Biochemist: What surface does this 69-residue minibinder cover on its target, a HAD domain-containing protein from Ramlibacter?

Target: MRRVLYLDFDGVLHPATCEPHQRFSRAASLAQALAPFACELVISSSWRFAEPLPGLLRLLPAELARRVTGCTGEAVLGRHAREREILAHACGPDGAADWRALDDSSGEFSDHTRLVACDPDTGFNAEQARRLAEWLGA

Starting binder: MTEEERFRRAREILLPYLKKLRRLAADGLTDEAIRRLYAEYAERRRRRGLPVASPEEFRAAVRRFAEYL

Predicted structure:
């Protein structure tokens, strides 16, 4: 069964408020956490509106970039916008039934059962790595 | 410029920053926060060789768009 992780950048791959040199500082840790497992990545970050997909892939370690199959679609505004963007992709032709979101904005989700929440002050760490292993190892 | 055109322009400028804007709006959109966001916006646009809105235009876009956050 295909498994898809919806990947945010800000607050996940680096602290939500960070200096340019801190950008993507957590990406290698995520790559290591995913290494034992097969899963696809779909970029859910608003960075998708600033860079075309090839540009986004160049920002990521190769180990993550090769897992990326696409991005979520157009922006949705209003309550739980991130969740609605993800659901539109997950229910669409390229989505999969077994998915999780890696995101620091818990308020953007009405249902947290598929949310692997990051701390916006640190980004991805061992806590999320453990939760991803529980999901992907099952 | 019509209100619809102003919103469309604000949306085009600000879509890459939606998450940061939502966080900043929760804490209050101060002039300092908007200036820091503008610096990031301008740096990214210049690196790509793309047109850069003025600080005044950017600030207006942020305030217009905040009505939808």

Structural biologist: It covers an acidic cluster (target D8, D10, D103 and D104), a helical patch around target W47, F49 and A50, and the loop bearing target L77. All structures and binding effects here are computed, not measured.

Biochemist: The starting design is our running best. Would binder variant R11->Q + Y17->H + R22->S + R44->E bind better or worse?

Structural biologist: R22 forms a salt bridge with target E108, R44 rests on target W47, and R11 and Y17 only graze the surface. The prediction is far worse, with no reliable pose. Losing the bridge and adding acid near an acidic target could both contribute.

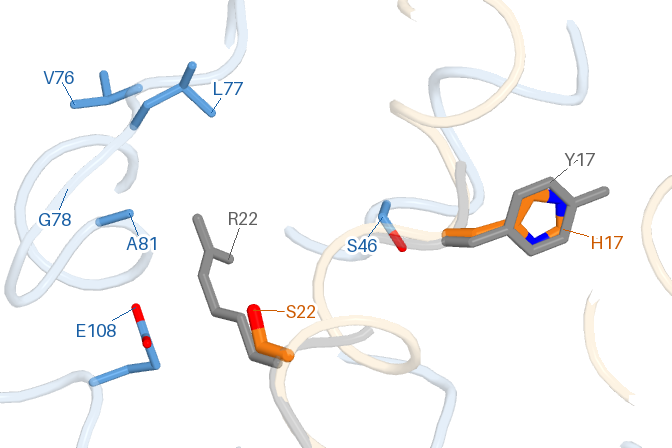
R22->S and Y17->H on the earlier pose near target S46 and E108, with old side chains gray, new ones orange and target residues blue. The close-ups each come from a single predicted structure, whose polar contacts are dashed; a bond that most other predictions lack is treated as absent in the text.

Biochemist: Is L15->F + L18->I + E40->I + E43->K an improvement or a regression?

Structural biologist: The leucines lie against target F49 and L77 respectively, and both glutamates brush target R23. It is a large predicted regression. No clear pose emerges, so the cause stays open.

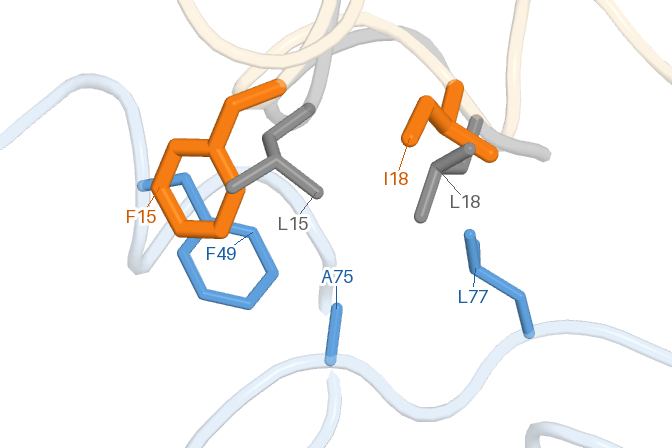
L15->F and L18->I on the earlier pose, beside target F49, A75 and L77.

Biochemist: Would L18->E + K19->A + R44->E make a stronger or weaker binder?

Structural biologist: L18 and R44 meet target L77 and W47, while K19 bridges target D8, D103 and D104 and hydrogen-bonds to the target D10 backbone. Weaker, by prediction, and without a dependable pose. Alanine cannot offset those clustered charges, a plausible part of the loss.

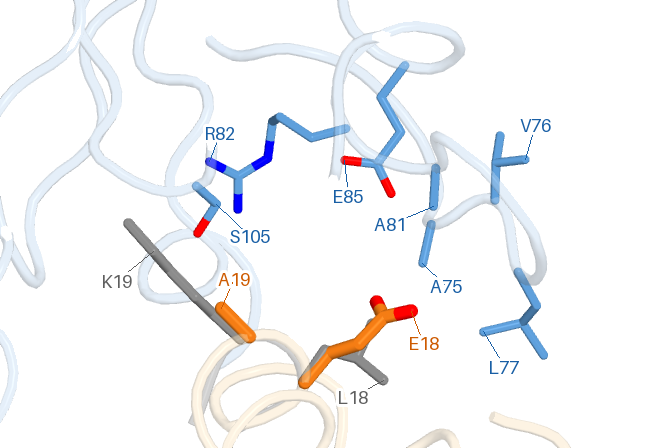
K19->A and L18->E on the earlier pose, near target L77, R82 and S105.

Biochemist: Does F7->Y + K20->L + R48->E help it stick?

Structural biologist: F7 skims target L77, K20 leans on target D10, and R48 engages target E51 and the A50 backbone. No, predicted binding is much worse and the placement uncertain. Glutamate at 48 might repel its former partner.

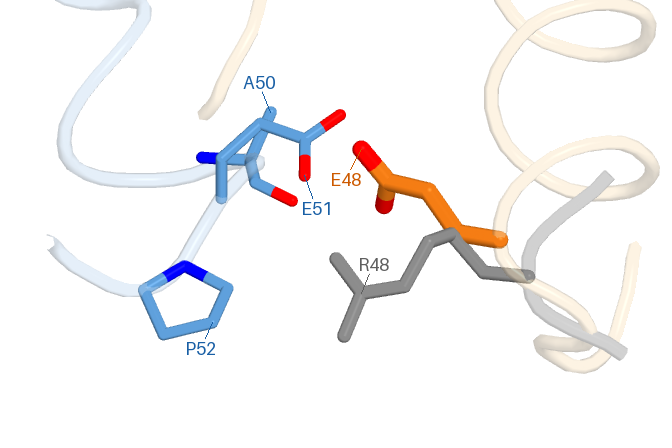
R48->E on the earlier pose, with target A50, E51 and P52.

Biochemist: Does L18->I + D27->G + R44->F + Y68->R leave binding unchanged?

Structural biologist: L18 and R44 contact target L77 and W47, Y68 grazes target G78, and D27 has no steady partner. No, predicted binding goes up, making this the running best. F44 settles against target A50, I18 and R68 touch only lightly, and R48 loses its backbone hydrogen bond. A nonpolar ring may suit that patch, though no replacement is isolated.

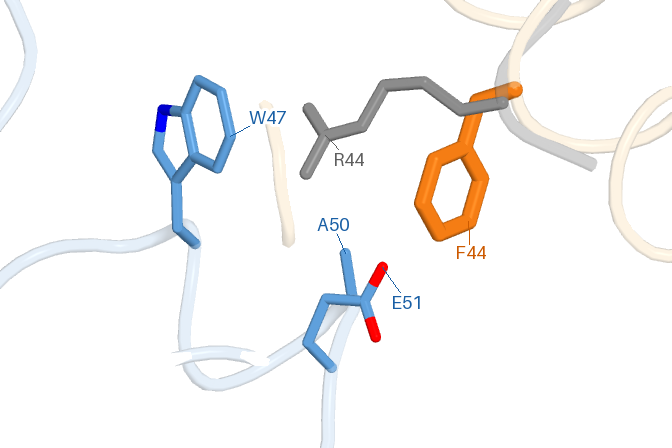
R44->F beside target W47, A50 and E51.

Biochemist: Is R22->L + E43->Y + R48->K + L69->F worth ordering?

Structural biologist: R22 now holds target E108 and the V76 backbone, and R48 pairs with target E51. E43 and L69 make glancing contacts. Expect far worse binding, with no settled pose. Leucine can form neither of R22's polar links, which may matter.

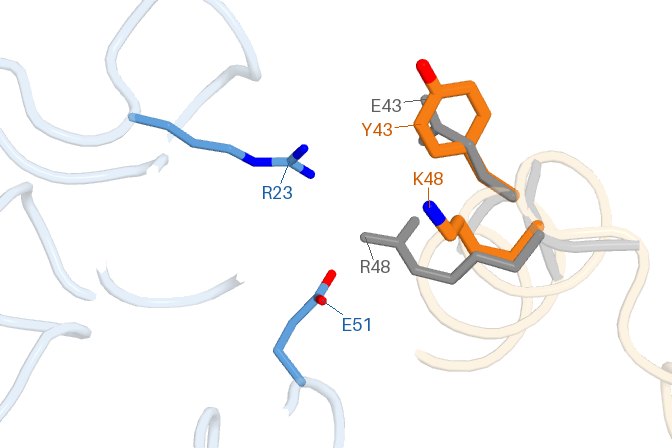
R48->K and E43->Y on the earlier pose, with target R23 and E51.

Biochemist: Does L15->M + R22->N + R23->L + F44->A improve on the running best?

Structural biologist: L15 and F44 cover target F49 and A50, while binder R22 and R23 bridge target E108 and D104. The model gives a severe regression and no trustworthy pose. Removing two positive charges and a ring probably sacrifices too much.

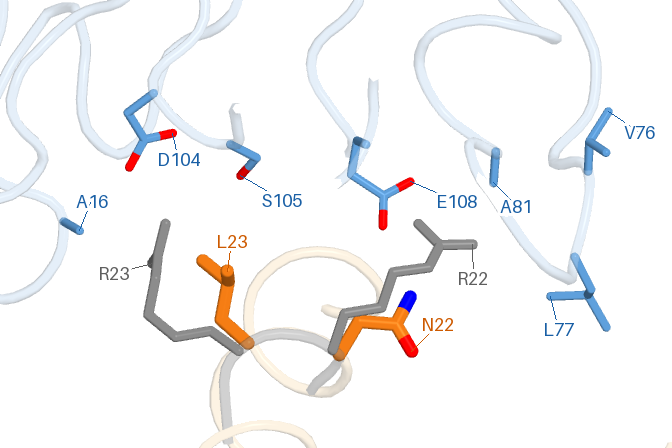
R22->N and R23->L on the earlier pose, near target D104 and E108.

Biochemist: Stronger or weaker with F7->Y + L15->A + I18->L + F44->R?

Structural biologist: F7, L15 and F44 sit on target L77, F49 and A50 respectively, and I18 brushes target S46 and L77. Much weaker in the prediction, with docking unresolved. Two replacements merely restore starting residues, so I suspect the shortened side chain at 15 or the hydroxyl at 7 contributes.

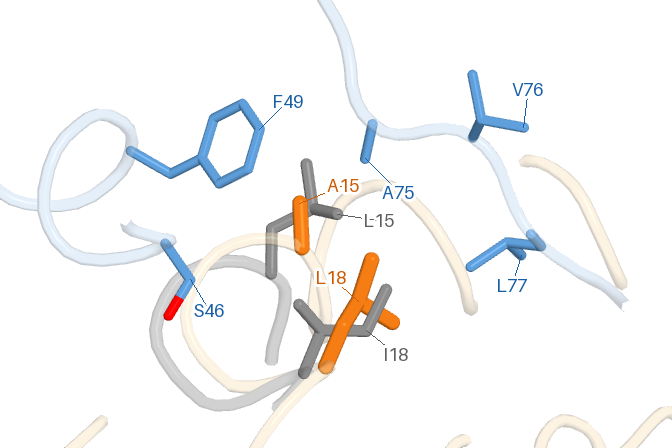
L15->A and I18->L near target S46, F49 and L77.

Biochemist: Would P16->F + R23->I + R36->Y stick better?

Structural biologist: P16 nestles against target F49 and A50, its backbone hydrogen-bonding to target S46. Binder R23 bridges target D104, and R36 has no regular contact. No, computed binding is far worse, without a convincing pose. Both the proline's fit and the bridge may be lost.

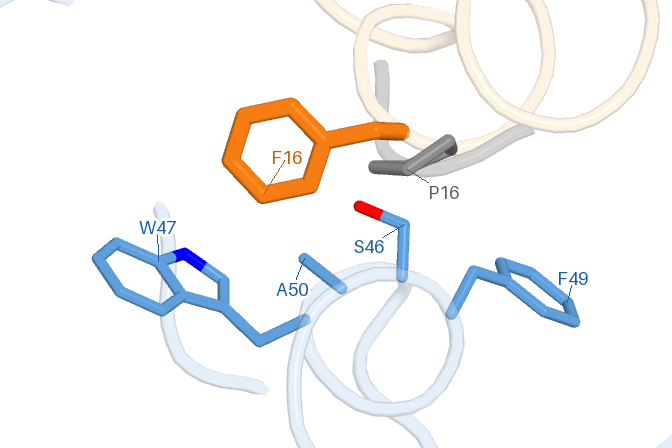
P16->F among target S46, W47, F49 and A50.

Biochemist: Is binding the same after R11->K + L24->I + A60->E + F65->M?

Structural biologist: R11 grazes target A75 and F65 rests on target L77, while the others have no steady contact. No, predicted binding rises, and this becomes the running best. None of the new residues consistently touches the target, so contacts don't explain the gain.

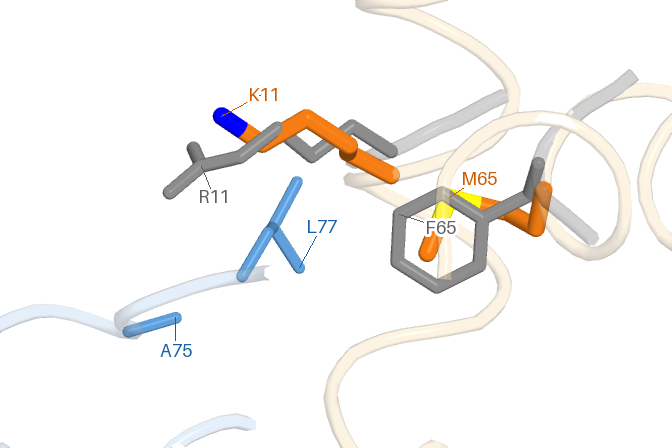
F65->M and R11->K with target A75 and L77.

Biochemist: Should I expect better or worse from L15->I + P16->S + E43->D?

Structural biologist: L15 lies on target F49 and A75, P16 holds target S46, F49 and A50, and E43 has no steady partner. Worse; modelled binding drops. I15 meets target W47 and S16 hydrogen-bonds to target R23, apparently poor substitutes for the hold on F49.

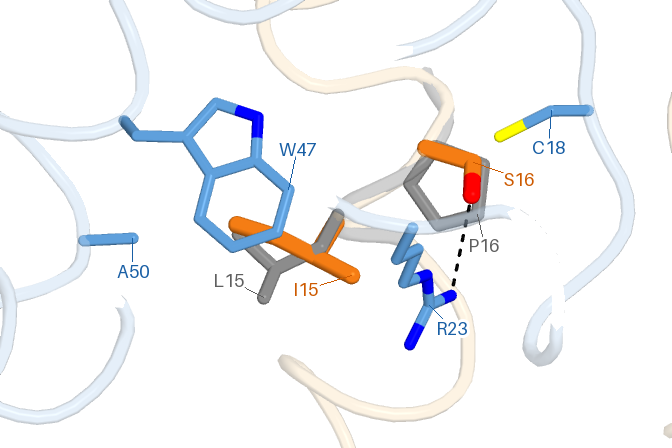
P16->S and L15->I near target R23, W47 and A50, with the old binder laid onto the new pose.

Biochemist: Improvement or regression for L15->Y + P16->T + Y17->S + R22->D?

Structural biologist: L15 and P16 share target F49, Y17 skims target S46, and R22 bridges target E108. A predicted regression. The binder shifts, bringing Y15 to target W47, A50 and E51, while D22 finds no partner and binder R23 loses target D104. The new contacts seem not to repay those lost.

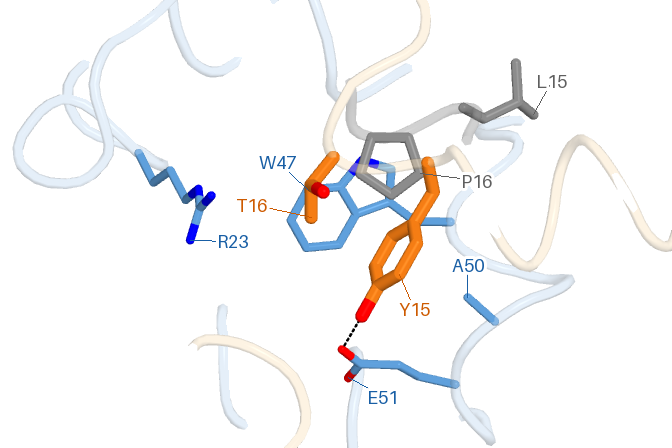
L15->Y and P16->T near target R23, W47 and E51, with the old binder laid onto the new pose.

Biochemist: Is R22->F alone stronger or weaker?

Structural biologist: R22 lies against target E108 and pairs with its charge. Far weaker, as modelled, with no firm pose. This isolates the position and suggests that bulk cannot replace arginine's charge and hydrogen bonding.

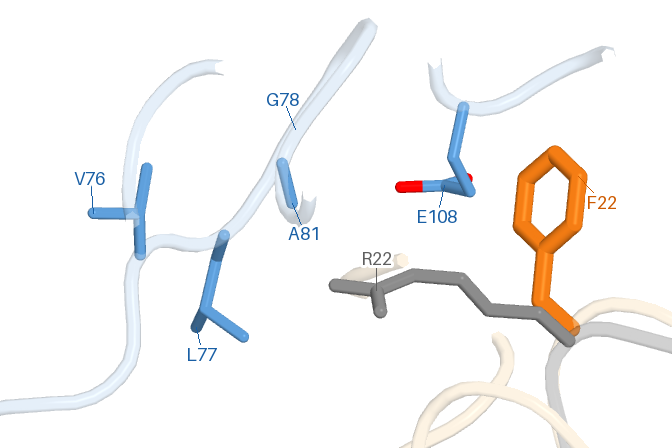
R22->F on the earlier pose, near target V76, L77 and E108.

Biochemist: Does Y17->Q make it stick better?

Structural biologist: Y17 has just a light contact with target S46. Yes, predicted binding improves, giving a new running best. Q17 is equally peripheral, but F44 gains target W47, R47 bridges target E51, and R48 trades that bridge for the target A50 backbone. The benefit may be indirect, through the third helix's seating.

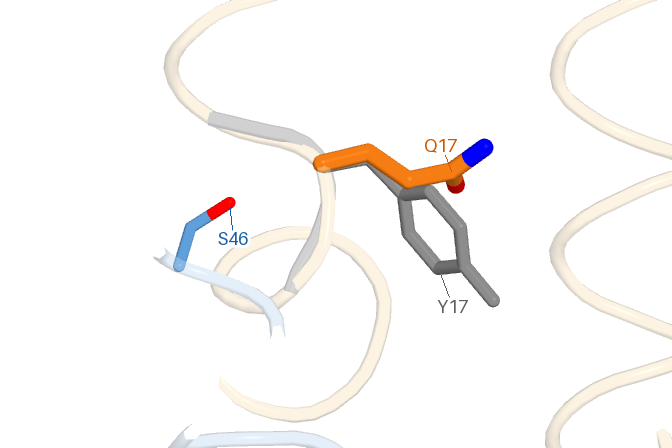
Y17->Q next to target S46.

Biochemist: Does P16->I leave things unchanged?

Structural biologist: P16 still meets target S46, F49 and A50. No, computed binding falls sharply and the pose becomes unreliable. Isoleucine is nonpolar too, so proline's compact ring and constrained backbone are probably what count.

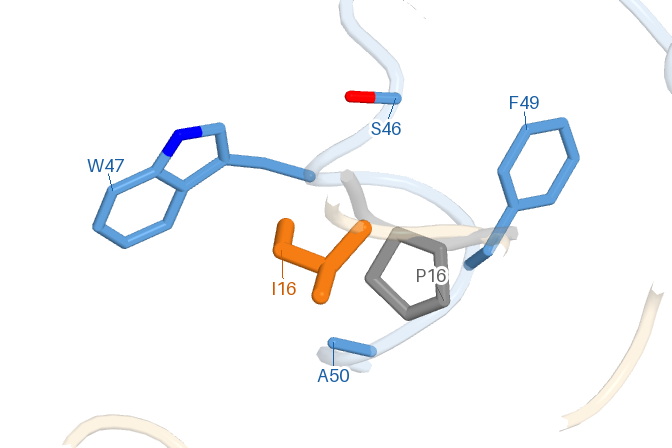
P16->I among target S46, W47, F49 and A50.

Biochemist: Would you order R23->E + F44->R + R47->Q + R64->F?

Structural biologist: Binder R23 and R47 bridge target D104 and E51, F44 covers target W47 and A50, and R64 has no steady contact. It is predicted to bind far worse. E23 hydrogen-bonds to target S105 but faces D104's like charge, R44 keeps only A50, and Q47 loses the bridge. Repulsion and lost packing likely add up.

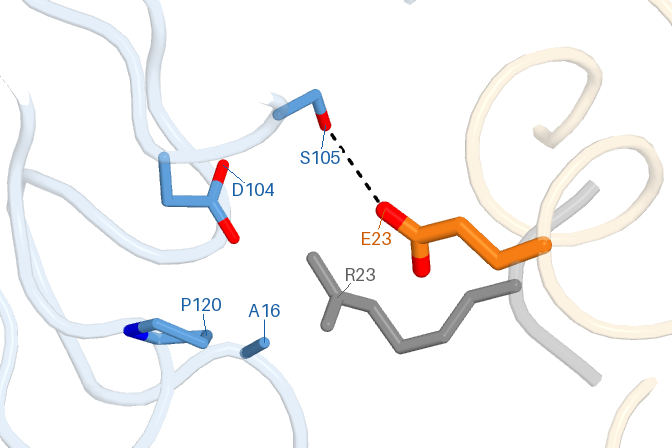
R23->E near target A16, D104 and S105.

Biochemist: Is K19->R + R23->Y + E40->D a step forward or back?

Structural biologist: K19 occupies the acidic cluster, binder R23 pairs with target D104, and E40 pairs with target R23. A large predicted step back, with no secure pose. Arginine keeps the charge at 19 but may fit poorly, and the other replacements could cost bridges.

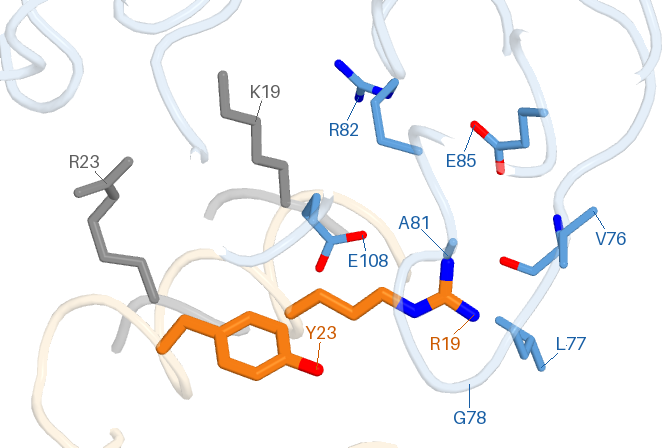
K19->R and R23->Y on the earlier pose, near target R82, E85 and E108.

Biochemist: Stronger or weaker with L15->K + R63->E + L69->V?

Structural biologist: L15 rests on target F49 and A75, and the other two lack steady contacts. Stronger, by prediction, so it becomes the running best. K15 keeps both contacts, presumably through its hydrocarbon stem, V69 brushes target L77 and G78, and R48 loses its backbone hydrogen bond. These contacts don't clearly explain the gain.

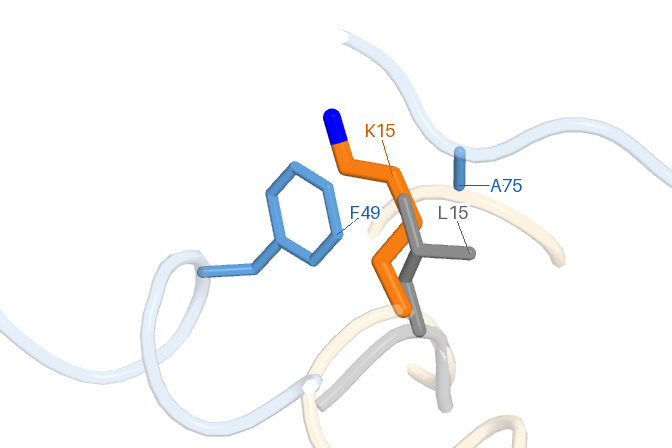
L15->K against target F49 and A75.

Biochemist: Which design is best overall?

Structural biologist: That one, with a confidently modelled interface and far better predicted binding than the start. It accumulates L18->I + D27->G + R44->F + Y68->R, then R11->K + L24->I + A60->E + F65->M, then Y17->Q, then L15->K + R63->E + L69->V.

Final binder: MTEEERFRRAKEILKPQIKKLRRIAAGGLTDEAIRRLYAEYAEFRRRRGLPVASPEEFREAVERMAERV

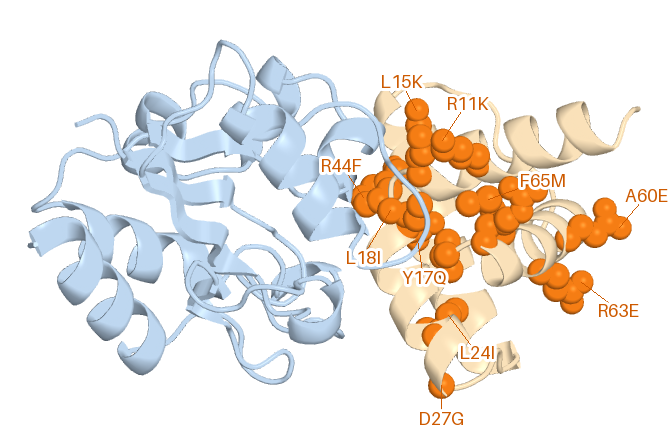
The final complex, target pale blue and binder pale orange, with side chains differing from the start as orange spheres.

Biochemist: So what does this target want?

Structural biologist: The predictions favor positive binder residues facing its acids: K19 at D8, D103 and D104, K20 at D10, R23 at D104 and R47 at E51. Binder R22 also belongs, reaching target E108 or, in the final model, the V76 backbone. For packing, they favor binder P16 and lysine or leucine at 15 on target F49, F44 on target W47 and A50, and F7 on target L77. Glutamine beats tyrosine at binder 17.

The clearest things to avoid are replacing binder P16 or R22, since each costs predicted binding even alone. Acids at binder 23, 44 or 48 and changes to K19 also look unfavorable, though that evidence comes only from combined replacements.